# Mutating a minibinder against a winged helix-turn-helix regulator

The target was a winged helix-turn-helix transcriptional regulator from Acidobacteriaceae, possibly a single domain of it. All structures and binding effects described here were computed, and none is an experimental measurement.

Target sequence: MTALPELPCACMSARRLARILTRLYAEEMVGHMEPAQFGLLQMMEHMPLCTQAGLAHALCMDKTTVSRDIAVMKKRGWVEGGRGGLRVTPIGRRLLADTMPHWQRAQKRLRKALGDDGWQALFAAMRAVSYEASA

Starting binder: GKEELLELIEKYSNGTSAKEAVEKAKKFLKEAEENGFDAEVIFMFDIPVAFYEGYLEDDDDDDDDDEDDEEDNEIIVKTIQQGMLDFFDLVFQ

Folding the sequences together gives this model.
């Protein structure tokens, strides 16, 4: 019996990476908001006609998970919904602005750990997998 | 370089409907990737394109106000066009 498993499953390794990244960003953003909430608020702030379907598709999230996250943020007063779509409230916008430098520190830490080549390879890999999955 | 990216923008920024604009933006991104532009910048524009692709795939809306669809269509087309110009600015600043 060897001490090493068979070759690593790419799917399980990617899930592990996602959990590690979530922890890295959450550590930097303690006291502000969760990384997933930051991502959703940023999309709402920058995307006209922001719908739950668009968010779910862009972020590869279940519609039910997006709906639940949106409901939480509405209850906290960060998000409001209208006929024109979802939008960030003044309270949510202020929280985004307060959170931005903490998120930027997480970005810097990750980029430093990966190096410039590793940073580009990360995004290239994500695009390659996305194209294969949709082909 | 710079001239190649401007050619791609001109080739693919002429969609007249949201659906056409999204499809052309996907081709723009594929060609930009093939021409070796930075993956980070490509991914930044891929997100808005995917967003509106998802918007358009939501066919089960029961909203009866069809006149707003033409305004929404124009907003999406312009947003995608601006995204290509932002792509250029991020690459060449």
């Amino acid at each position: 019996m060897t001490a090493l498993p068979e070759l690593p499953c790419a799917c399980m390794s990617a899930r592990r990476l996602a959990r590690i990244l979530t922890r890295l960003y959450a550590e930097e953003m303690v006291g502000h908001m969760e990384p997933a909430q930051f991502g959703l608020l940023q999309m709402m702030e920058h995307m006209p006609l922001c719908t739950q379907a668009g968010l779910a598709h862009a972020l590869c999230m279940d519609k039910t998970t997006v709906s639940r996250d949106i409901a939480v943020m509405k209850k906290r007063g960060w998000v409001e919904g209208g006929r024109g779509g979802l939008r960030v409230t003044p309270i949510g916008r202020r929280l985004l602005a307060d959170t931005m430098p903490h998120w930027q520190r997480a970005q810097k830490r990750l980029r430093k750990a990966l190096g410039d080549d590793g940073w580009q390879a990360l995004f290239a890999a994500m695009r390659a997998v996305s194209y294969e999955a949709s082909a | 370089g710079k001239e190649e990216l401007l050619e791609l923008i001109e080739k693919y920024s002429n969609g007249t409907s949201a659906k056409e604009a999204v499809e052309k933006a996907k081709k723009f991104l594929k060609e930009a990737e093939e021409n070796g532009f930075d993956a980070e910048v490509i991914f930044m524009f891929d997100i808005p394109v995917a967003f509106y692709e998802g918007y358009l795939e939501d066919d089960d809306d029961d909203d009866d106000d069809d006149e707003d669809d033409e305004e929404d269509n124009e907003i999406i087309v312009k947003t995608i066009q601006q995204g290509m110009l932002d792509f250029f600015d991020l690459v060449f600043q």

The 93-residue binder lay against the target mainly through helix 3. At one end, binder Ala39, Glu40 and Phe43 met the target helix bearing Trp119, Gln120 and Phe123, while binder Glu33 (helix 2) and Asp46 formed salt bridges with target Arg127. Further along, binder Phe51, Tyr52 and Tyr55 covered the region around target Met47 and Leu49. Helix 4 also reached Leu49, through binder Asp72, Ile75 and Ile76.

## Round 1

Changing binder Asp46 to Pro, Gly54 to Ser and Ile75 to Arg was predicted to weaken binding greatly. The model found no reliable placement for the variant. Asp46 had paired with target Arg127, Gly54 had grazed target Ala53, Gly54 and His57, and Ile75 had rested on target Pro48 and Leu49. A helix-breaking proline, added bulk or a charge on a nonpolar patch could each have been responsible.

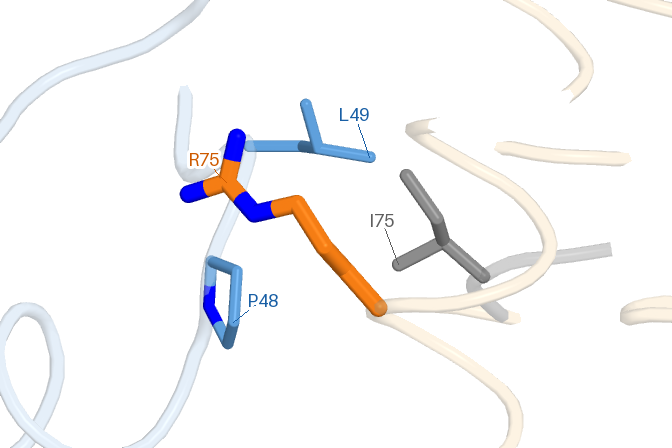
Binder Ile75 to Arg beside target Pro48 and Leu49, with the old side chain gray, the new one orange and target residues blue. Only one of the repeated predictions is pictured each time, with dashes for its possible hydrogen bonds; only those that persist from model to model count as bonds in the text.

## Round 2

With binder Phe51 to Ala, predicted binding improved, and this became the running best. The ring had touched target Met43, Met47, Leu49, Cys50, Gly54, Leu55 and Ala58, whereas alanine reached only Met47 and Gly54. Binder Tyr52 now met target Leu49, and a hydrogen bond to target His57 passed from binder Ala50 to Glu53. The ring may have been too bulky for helix 3 to settle well, despite its many contacts.

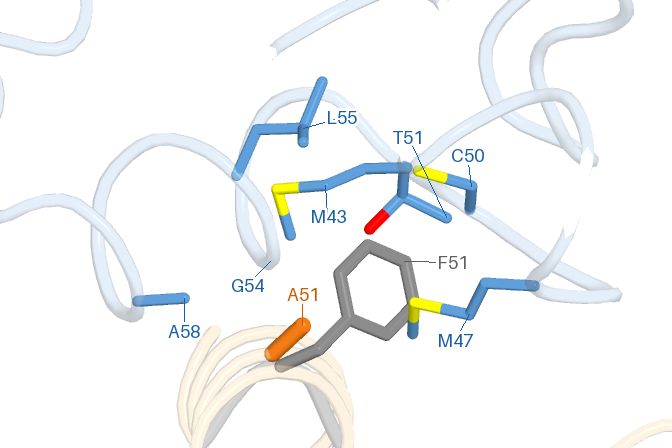
Binder Phe51 to Ala among target Met43, Met47, Cys50, Gly54, Leu55 and Ala58.

## Round 3

Binder Glu40 to Gln with Tyr55 to Glu ranked far lower than the running best. Glutamine kept its hydrogen bond to target Trp119 but, being neutral, lost the salt bridge with Arg111, along with the bonds to Gln120. Glu55 hydrogen-bonded to target Thr51 but gave up the tyrosine's contact with Leu49. Either loss could have mattered.

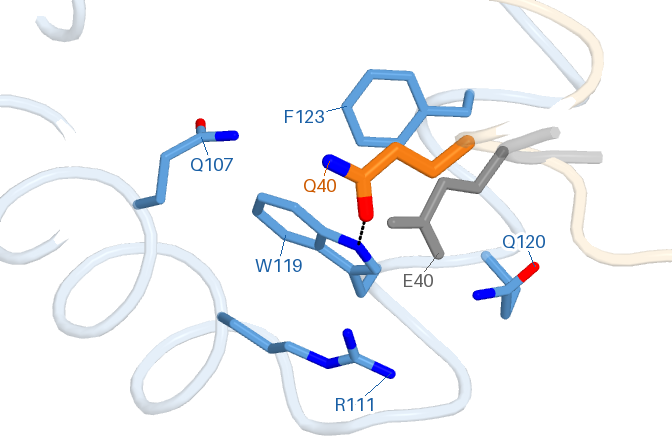
Binder Glu40 to Gln near target Arg111, Trp119, Gln120 and Phe123.

## Round 4

Mutating binder Ala50 to Ser and Ile75 to Trp made binding much less likely, by the model. Serine added hydrogen bonds to target His57, while tryptophan lay against target Leu49 instead of Pro48. Binder Tyr52 lost its hydrogen bond to the Pro48 backbone, and binder Ala39 left target Phe123, suggesting a shift along the whole interface.

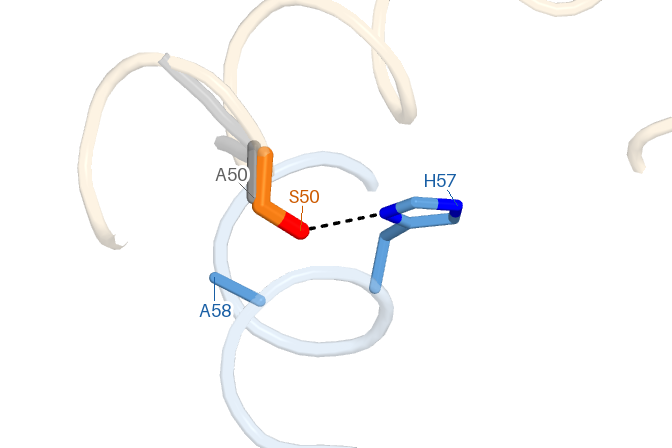
Binder Ala50 to Ser beside target His57 and Ala58.

## Round 5

Binder Tyr52 to Glu, made alone, sharply reduced predicted binding. No dependable complex emerged. Tyrosine had laid its ring against target Met47 and Leu49 and hydrogen-bonded to the Pro48 backbone. A shorter, charged side chain probably could neither cover that greasy surface nor donate the bond.

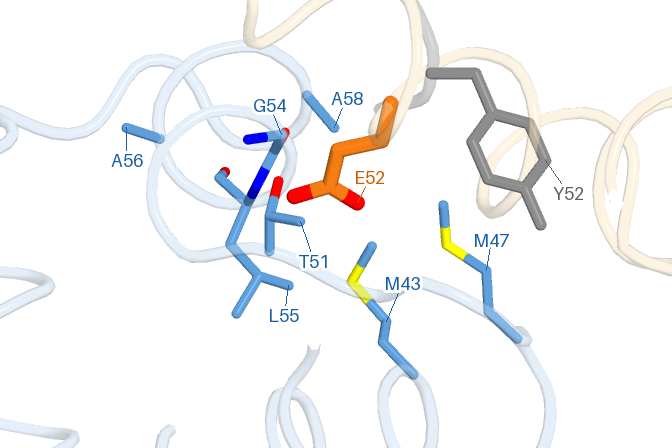
Binder Tyr52 to Glu, overlaid on the earlier pose, near target Met43, Met47, Thr51 and Leu55.

## Round 6

Binder Ala39 to Gly, Ala51 back to Phe and Val91 to Ile together ranked far lower. Glycine kept the backbone hydrogen bond to target Gln120 but had no methyl group to set against Phe123 and Ala124. Phe51 regained most of its old contacts, although round 2 had favored alanine there. Position 91, in helix 4, made no lasting target contact with either side chain.

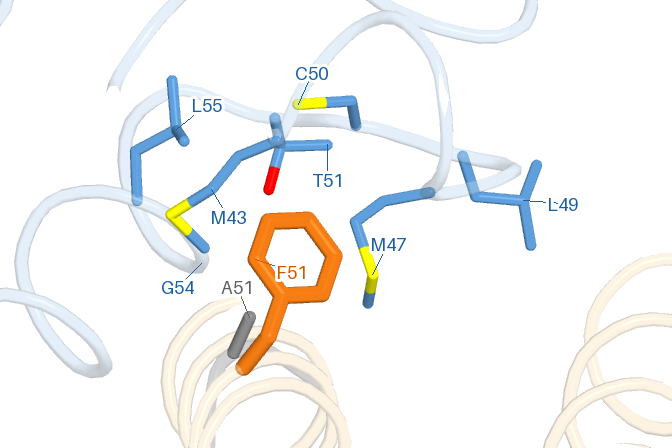
Binder Ala51 to Phe among target Met47, Leu49, Cys50, Gly54 and Leu55.

## Round 7

Binder Leu29 to Asp with Tyr55 to Met was predicted to weaken binding substantially. Asp29, in helix 2, gained a salt bridge with target Arg127, and Met55 kept contact with target Leu49 and Thr51 while adding Cys50. However, binder Tyr52 lost Leu49, and binder Glu53 lost its bond to target His57. Arg127 already had acidic partners, so another may have offered little.

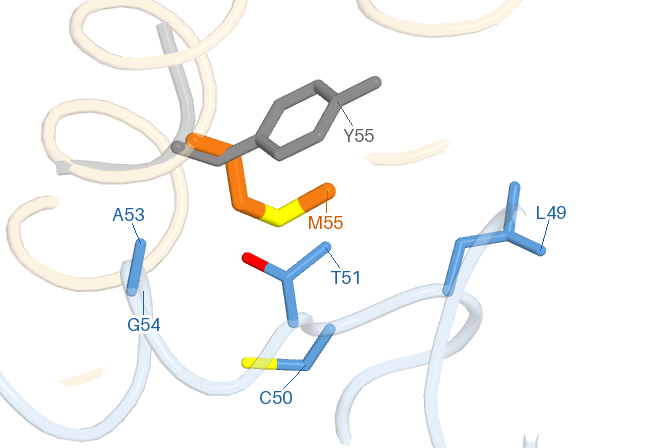
Binder Tyr55 to Met beside target Leu49, Cys50 and Thr51.

## Round 8

After binder Tyr52 to Arg and Glu53 to Ile, the design was far less likely to bind, by the model. Its position on the target was uncertain. Isoleucine could not reproduce Glu53's hydrogen bond to target His57, and arginine put a charge where the ring had covered target Met47 and Leu49. Round 5 made the loss of tyrosine the stronger suspect.

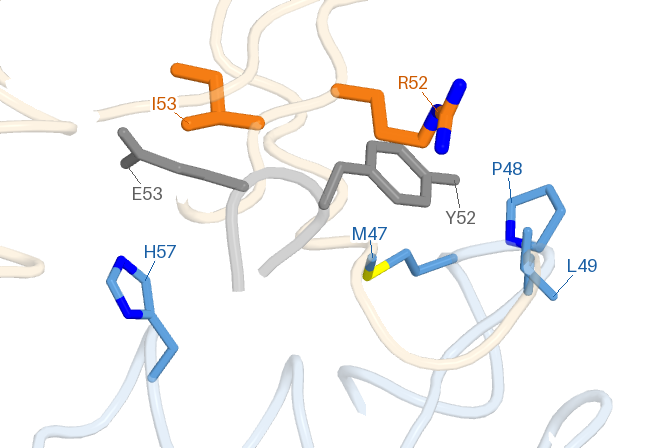
Binder Tyr52 to Arg and Glu53 to Ile, overlaid on the earlier pose, with target Met47, Pro48, Leu49 and His57.

## Round 9

Binder Ile47 to Pro plus Gly54 to Tyr greatly reduced predicted binding. The model could not settle on an arrangement. Ile47 had leaned on target Met43, and binder Gly54 had sat close to target Ala53, Gly54 and His57. Proline might have distorted helix 3, and tyrosine might not have fitted the gap.

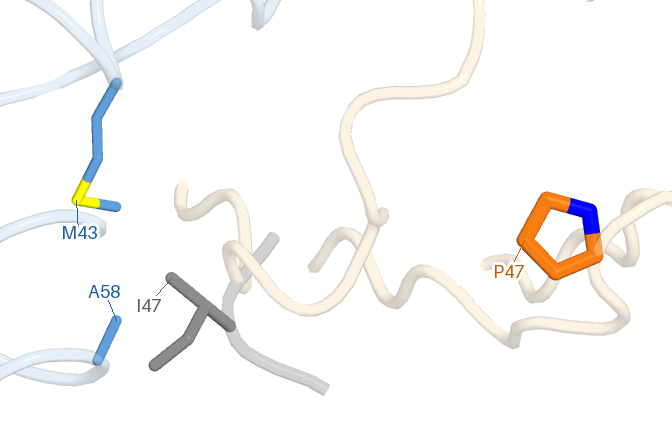
Binder Ile47 to Pro, overlaid on the earlier pose, near target Met43 and Ala58.

## Round 10

Shortening binder Glu33 to Asp left predicted binding essentially unchanged, and the mutation was not kept. Aspartate only brushed target Arg127, losing the salt bridge. That bridge therefore seemed dispensable, perhaps because binder Asp46 still paired with the same arginine.

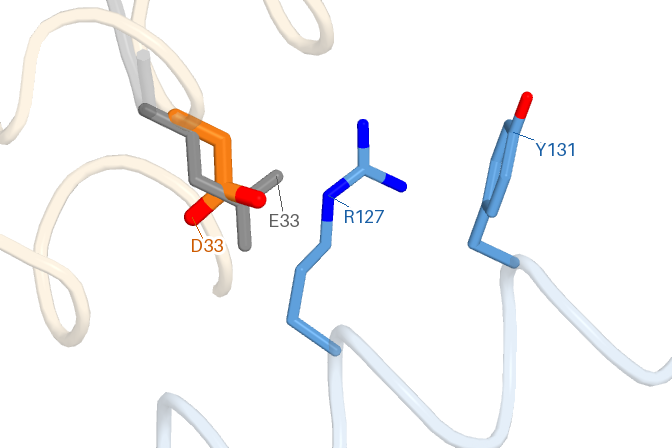
Binder Glu33 to Asp near target Arg127 and Tyr131.

## Round 11

Binder Pro48 to Met with Asp72 to Lys was predicted to strengthen binding, and both entered the running best. Methionine rested against target Met47, which proline had by then only skimmed. Lys72 touched target Leu49, as aspartate had. Removing a proline from helix 3 or reducing the binder's considerable negative charge may have helped, but the two were not tested separately.

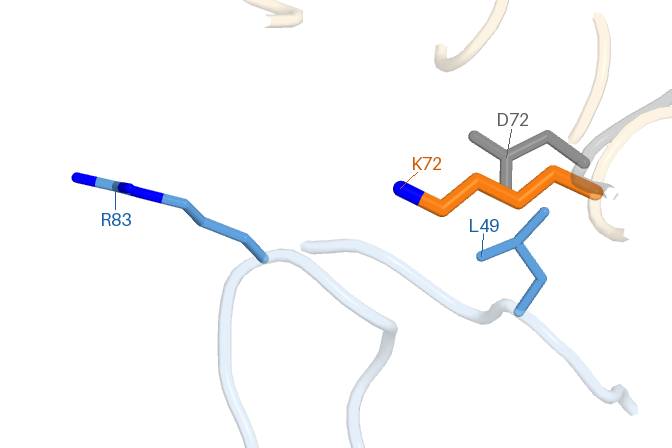
Binder Asp72 to Lys near target Leu49 and Arg83.

## Round 12

Binder Tyr52 to Val, Asp58 to Met and Ile76 to Phe ranked lower as a set. Valine scarcely reached target Met47 and lost both Leu49 and the Pro48 hydrogen bond. Met58 stayed against target Ala53 but dropped the salt bridge that Asp58 had by now formed with target Lys63. Phe76 preserved the contact with Leu49, so the first two changes were the likelier causes.

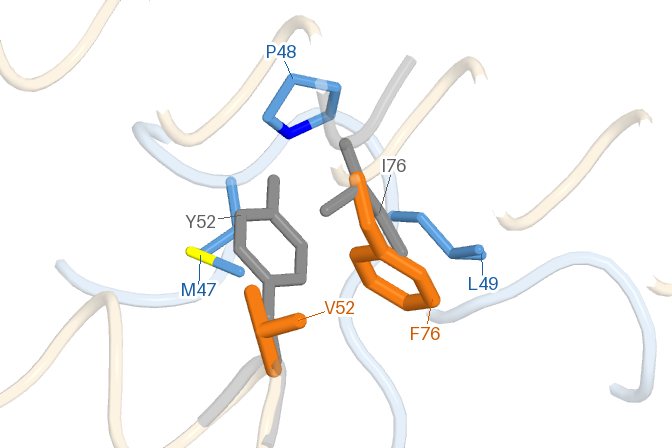
Binder Tyr52 to Val and Ile76 to Phe around target Met47, Pro48 and Leu49.

## Round 13

Changing binder Leu29, Glu33 and Phe43 all to Met made no appreciable difference to predicted binding, and none was carried forward. Met29 remained marginal, and Met33 lay along target Arg127 without a salt bridge. Binder Met43 lost Arg127 but still covered target Phe123 and Met126, suggesting that a sizeable nonpolar side chain could stand in for the ring.

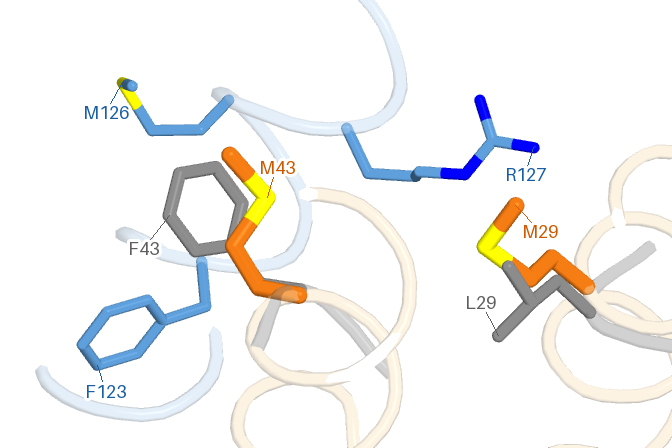
Binder Phe43 to Met and Leu29 to Met with target Phe123, Met126 and Arg127.

## Round 14

With binder Asp46 to Thr and Tyr52 to Ile, predicted binding was reduced. Neutral threonine gave up the salt bridge with target Arg127. Isoleucine, like valine before it, hardly met target Met47 and lost Leu49 and the Pro48 hydrogen bond. Nonpolar character alone seemed insufficient at position 52, though the lost bridge may have shared the blame.

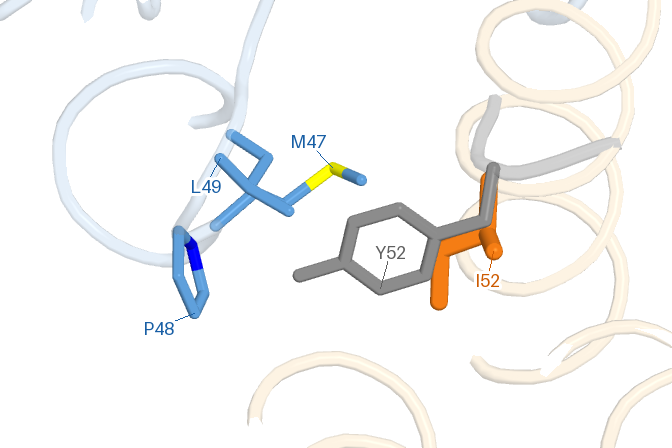
Binder Tyr52 to Ile beside target Met47, Pro48 and Leu49.

## Round 15

Binder Leu29 to Gln with Ala50 to Leu ranked about level with the running best, which was retained. Gln29, like leucine, made only glancing contact with target Arg127. Leu50 kept target Ala58 and extended to His57, so there appeared to be room for a larger side chain but no clear reward.

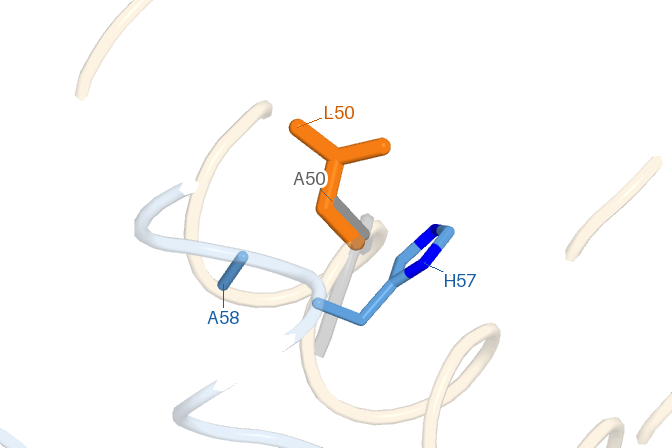
Binder Ala50 to Leu beside target His57 and Ala58.

## Round 16

Binder Phe43 to Gly, Glu53 to Arg and Glu57 to Arg made binding less likely, by the model. Glycine abandoned the contacts with target Phe123, Met126 and Arg127, while both arginines only grazed the target around His57, much as the glutamates had. Uncovering the nonpolar patch was the most plausible cause, although glycine also tends to loosen a helix.

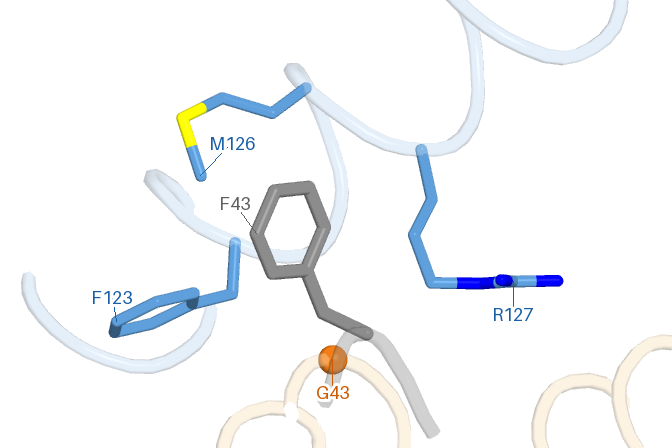
Binder Phe43 to Gly facing target Phe123, Met126 and Arg127.

## Round 17

Binder Leu29 to Ala, Glu57 to Lys and Asp59 to Arg ranked higher, and all were carried into the running best. Their own contacts explained little: Ala29 brushed target Arg127 and Tyr131, Lys57 brushed target His57, and Arg59 had no steady partner. Elsewhere, binder Asp62 gained a salt bridge with target Arg83, binder Glu33 nestled against Arg127, and binder Met48 lost its hold on target Met47. The charge reversals may have eased repulsion within the binder's acidic stretch.

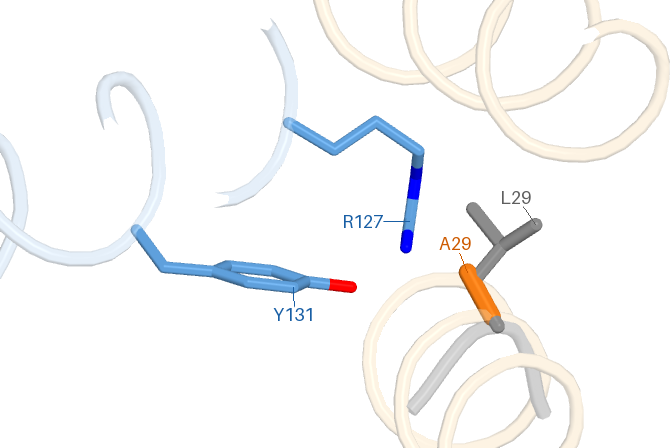
Binder Leu29 to Ala near target Arg127 and Tyr131.

## Round 18

Binder Glu33 to Leu, Gly54 to Ser and Ile76 to Trp were together predicted to weaken binding severely. Leu33 lost the salt bridge with target Arg127, a loss tolerated earlier. Ser54 pressed against target His57, and Trp76 made only faint contact with target Pro48 and Leu49. Binder Tyr52 and Tyr55 both lost Leu49, so added bulk at position 54 or 76 may have pried this region apart.

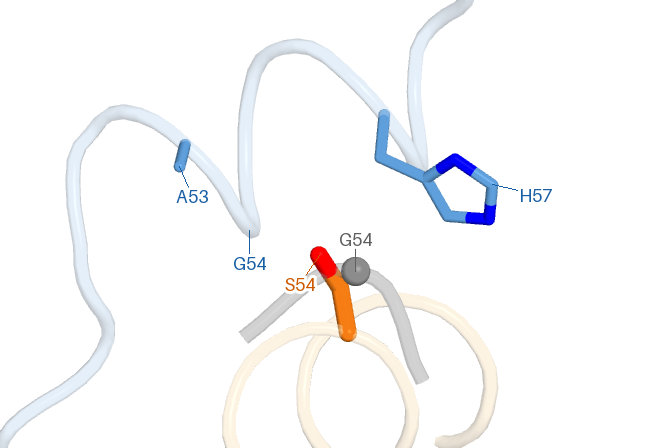
Binder Gly54 to Ser facing target Ala53, Gly54 and His57.

## Round 19

Binder Glu33 to Asp with Ile47 to Met left predicted binding about the same, and neither was kept. This time aspartate maintained the salt bridge with target Arg127. Binder Met47 exchanged target Met43 for Ala58 and Leu59, apparently one nonpolar contact for another of similar worth.

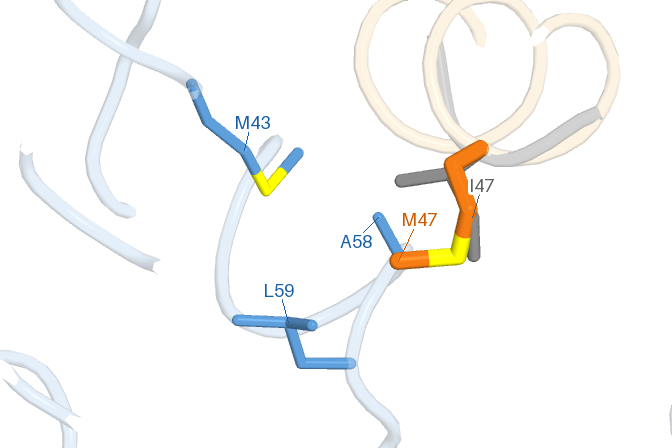
Binder Ile47 to Met among target Met43, Ala58 and Leu59.

## The final design

The best design overall came from round 17. It carried Leu29 to Ala, Pro48 to Met, Phe51 to Ala, Glu57 to Lys, Asp59 to Arg and Asp72 to Lys. It ranked far higher than the start for predicted binding, and the model was confident in its interface.

Final binder: GKEELLELIEKYSNGTSAKEAVEKAKKFAKEAEENGFDAEVIFMFDIMVAAYEGYLKDRDDDDDDDEDDEEKNEIIVKTIQQGMLDFFDLVFQ

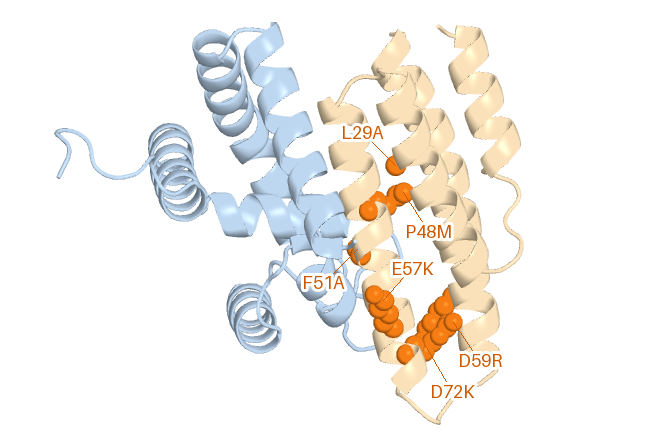
The final complex, with the target pale blue, the binder pale orange and side chains that differ from the start as orange spheres.

## What this target wants from a binder

Around target Met47, Pro48 and Leu49, the predictions favored tyrosine at binder position 52, supplying both a ring and a hydrogen bond, and small alanine at 51. These preferences had the firmest support, because each was tested alone. Binder Tyr55, Ile75 and Ile76 completed this patch, and designs that replaced them ranked lower, though always with other mutations present. The same caution applied to keeping glycine at binder position 54.

On the target helix bearing Phe123, the predictions favored alanine at binder position 39 and a large nonpolar residue, phenylalanine or methionine, at 43. They also favored acids at binder positions 40, 46 and 58, facing target Arg111, Arg127 and Lys63, although none was tested in isolation. Binder position 33 was more forgiving, and several acid-to-base changes at the edge of the interface accompanied predicted gains.

The predictions argued against prolines in helix 3, tryptophans beside target Leu49, and charged or short branched residues at binder position 52. Extra contacts were no guarantee of improvement: the model preferred a helix that fitted closely and kept its existing anchors.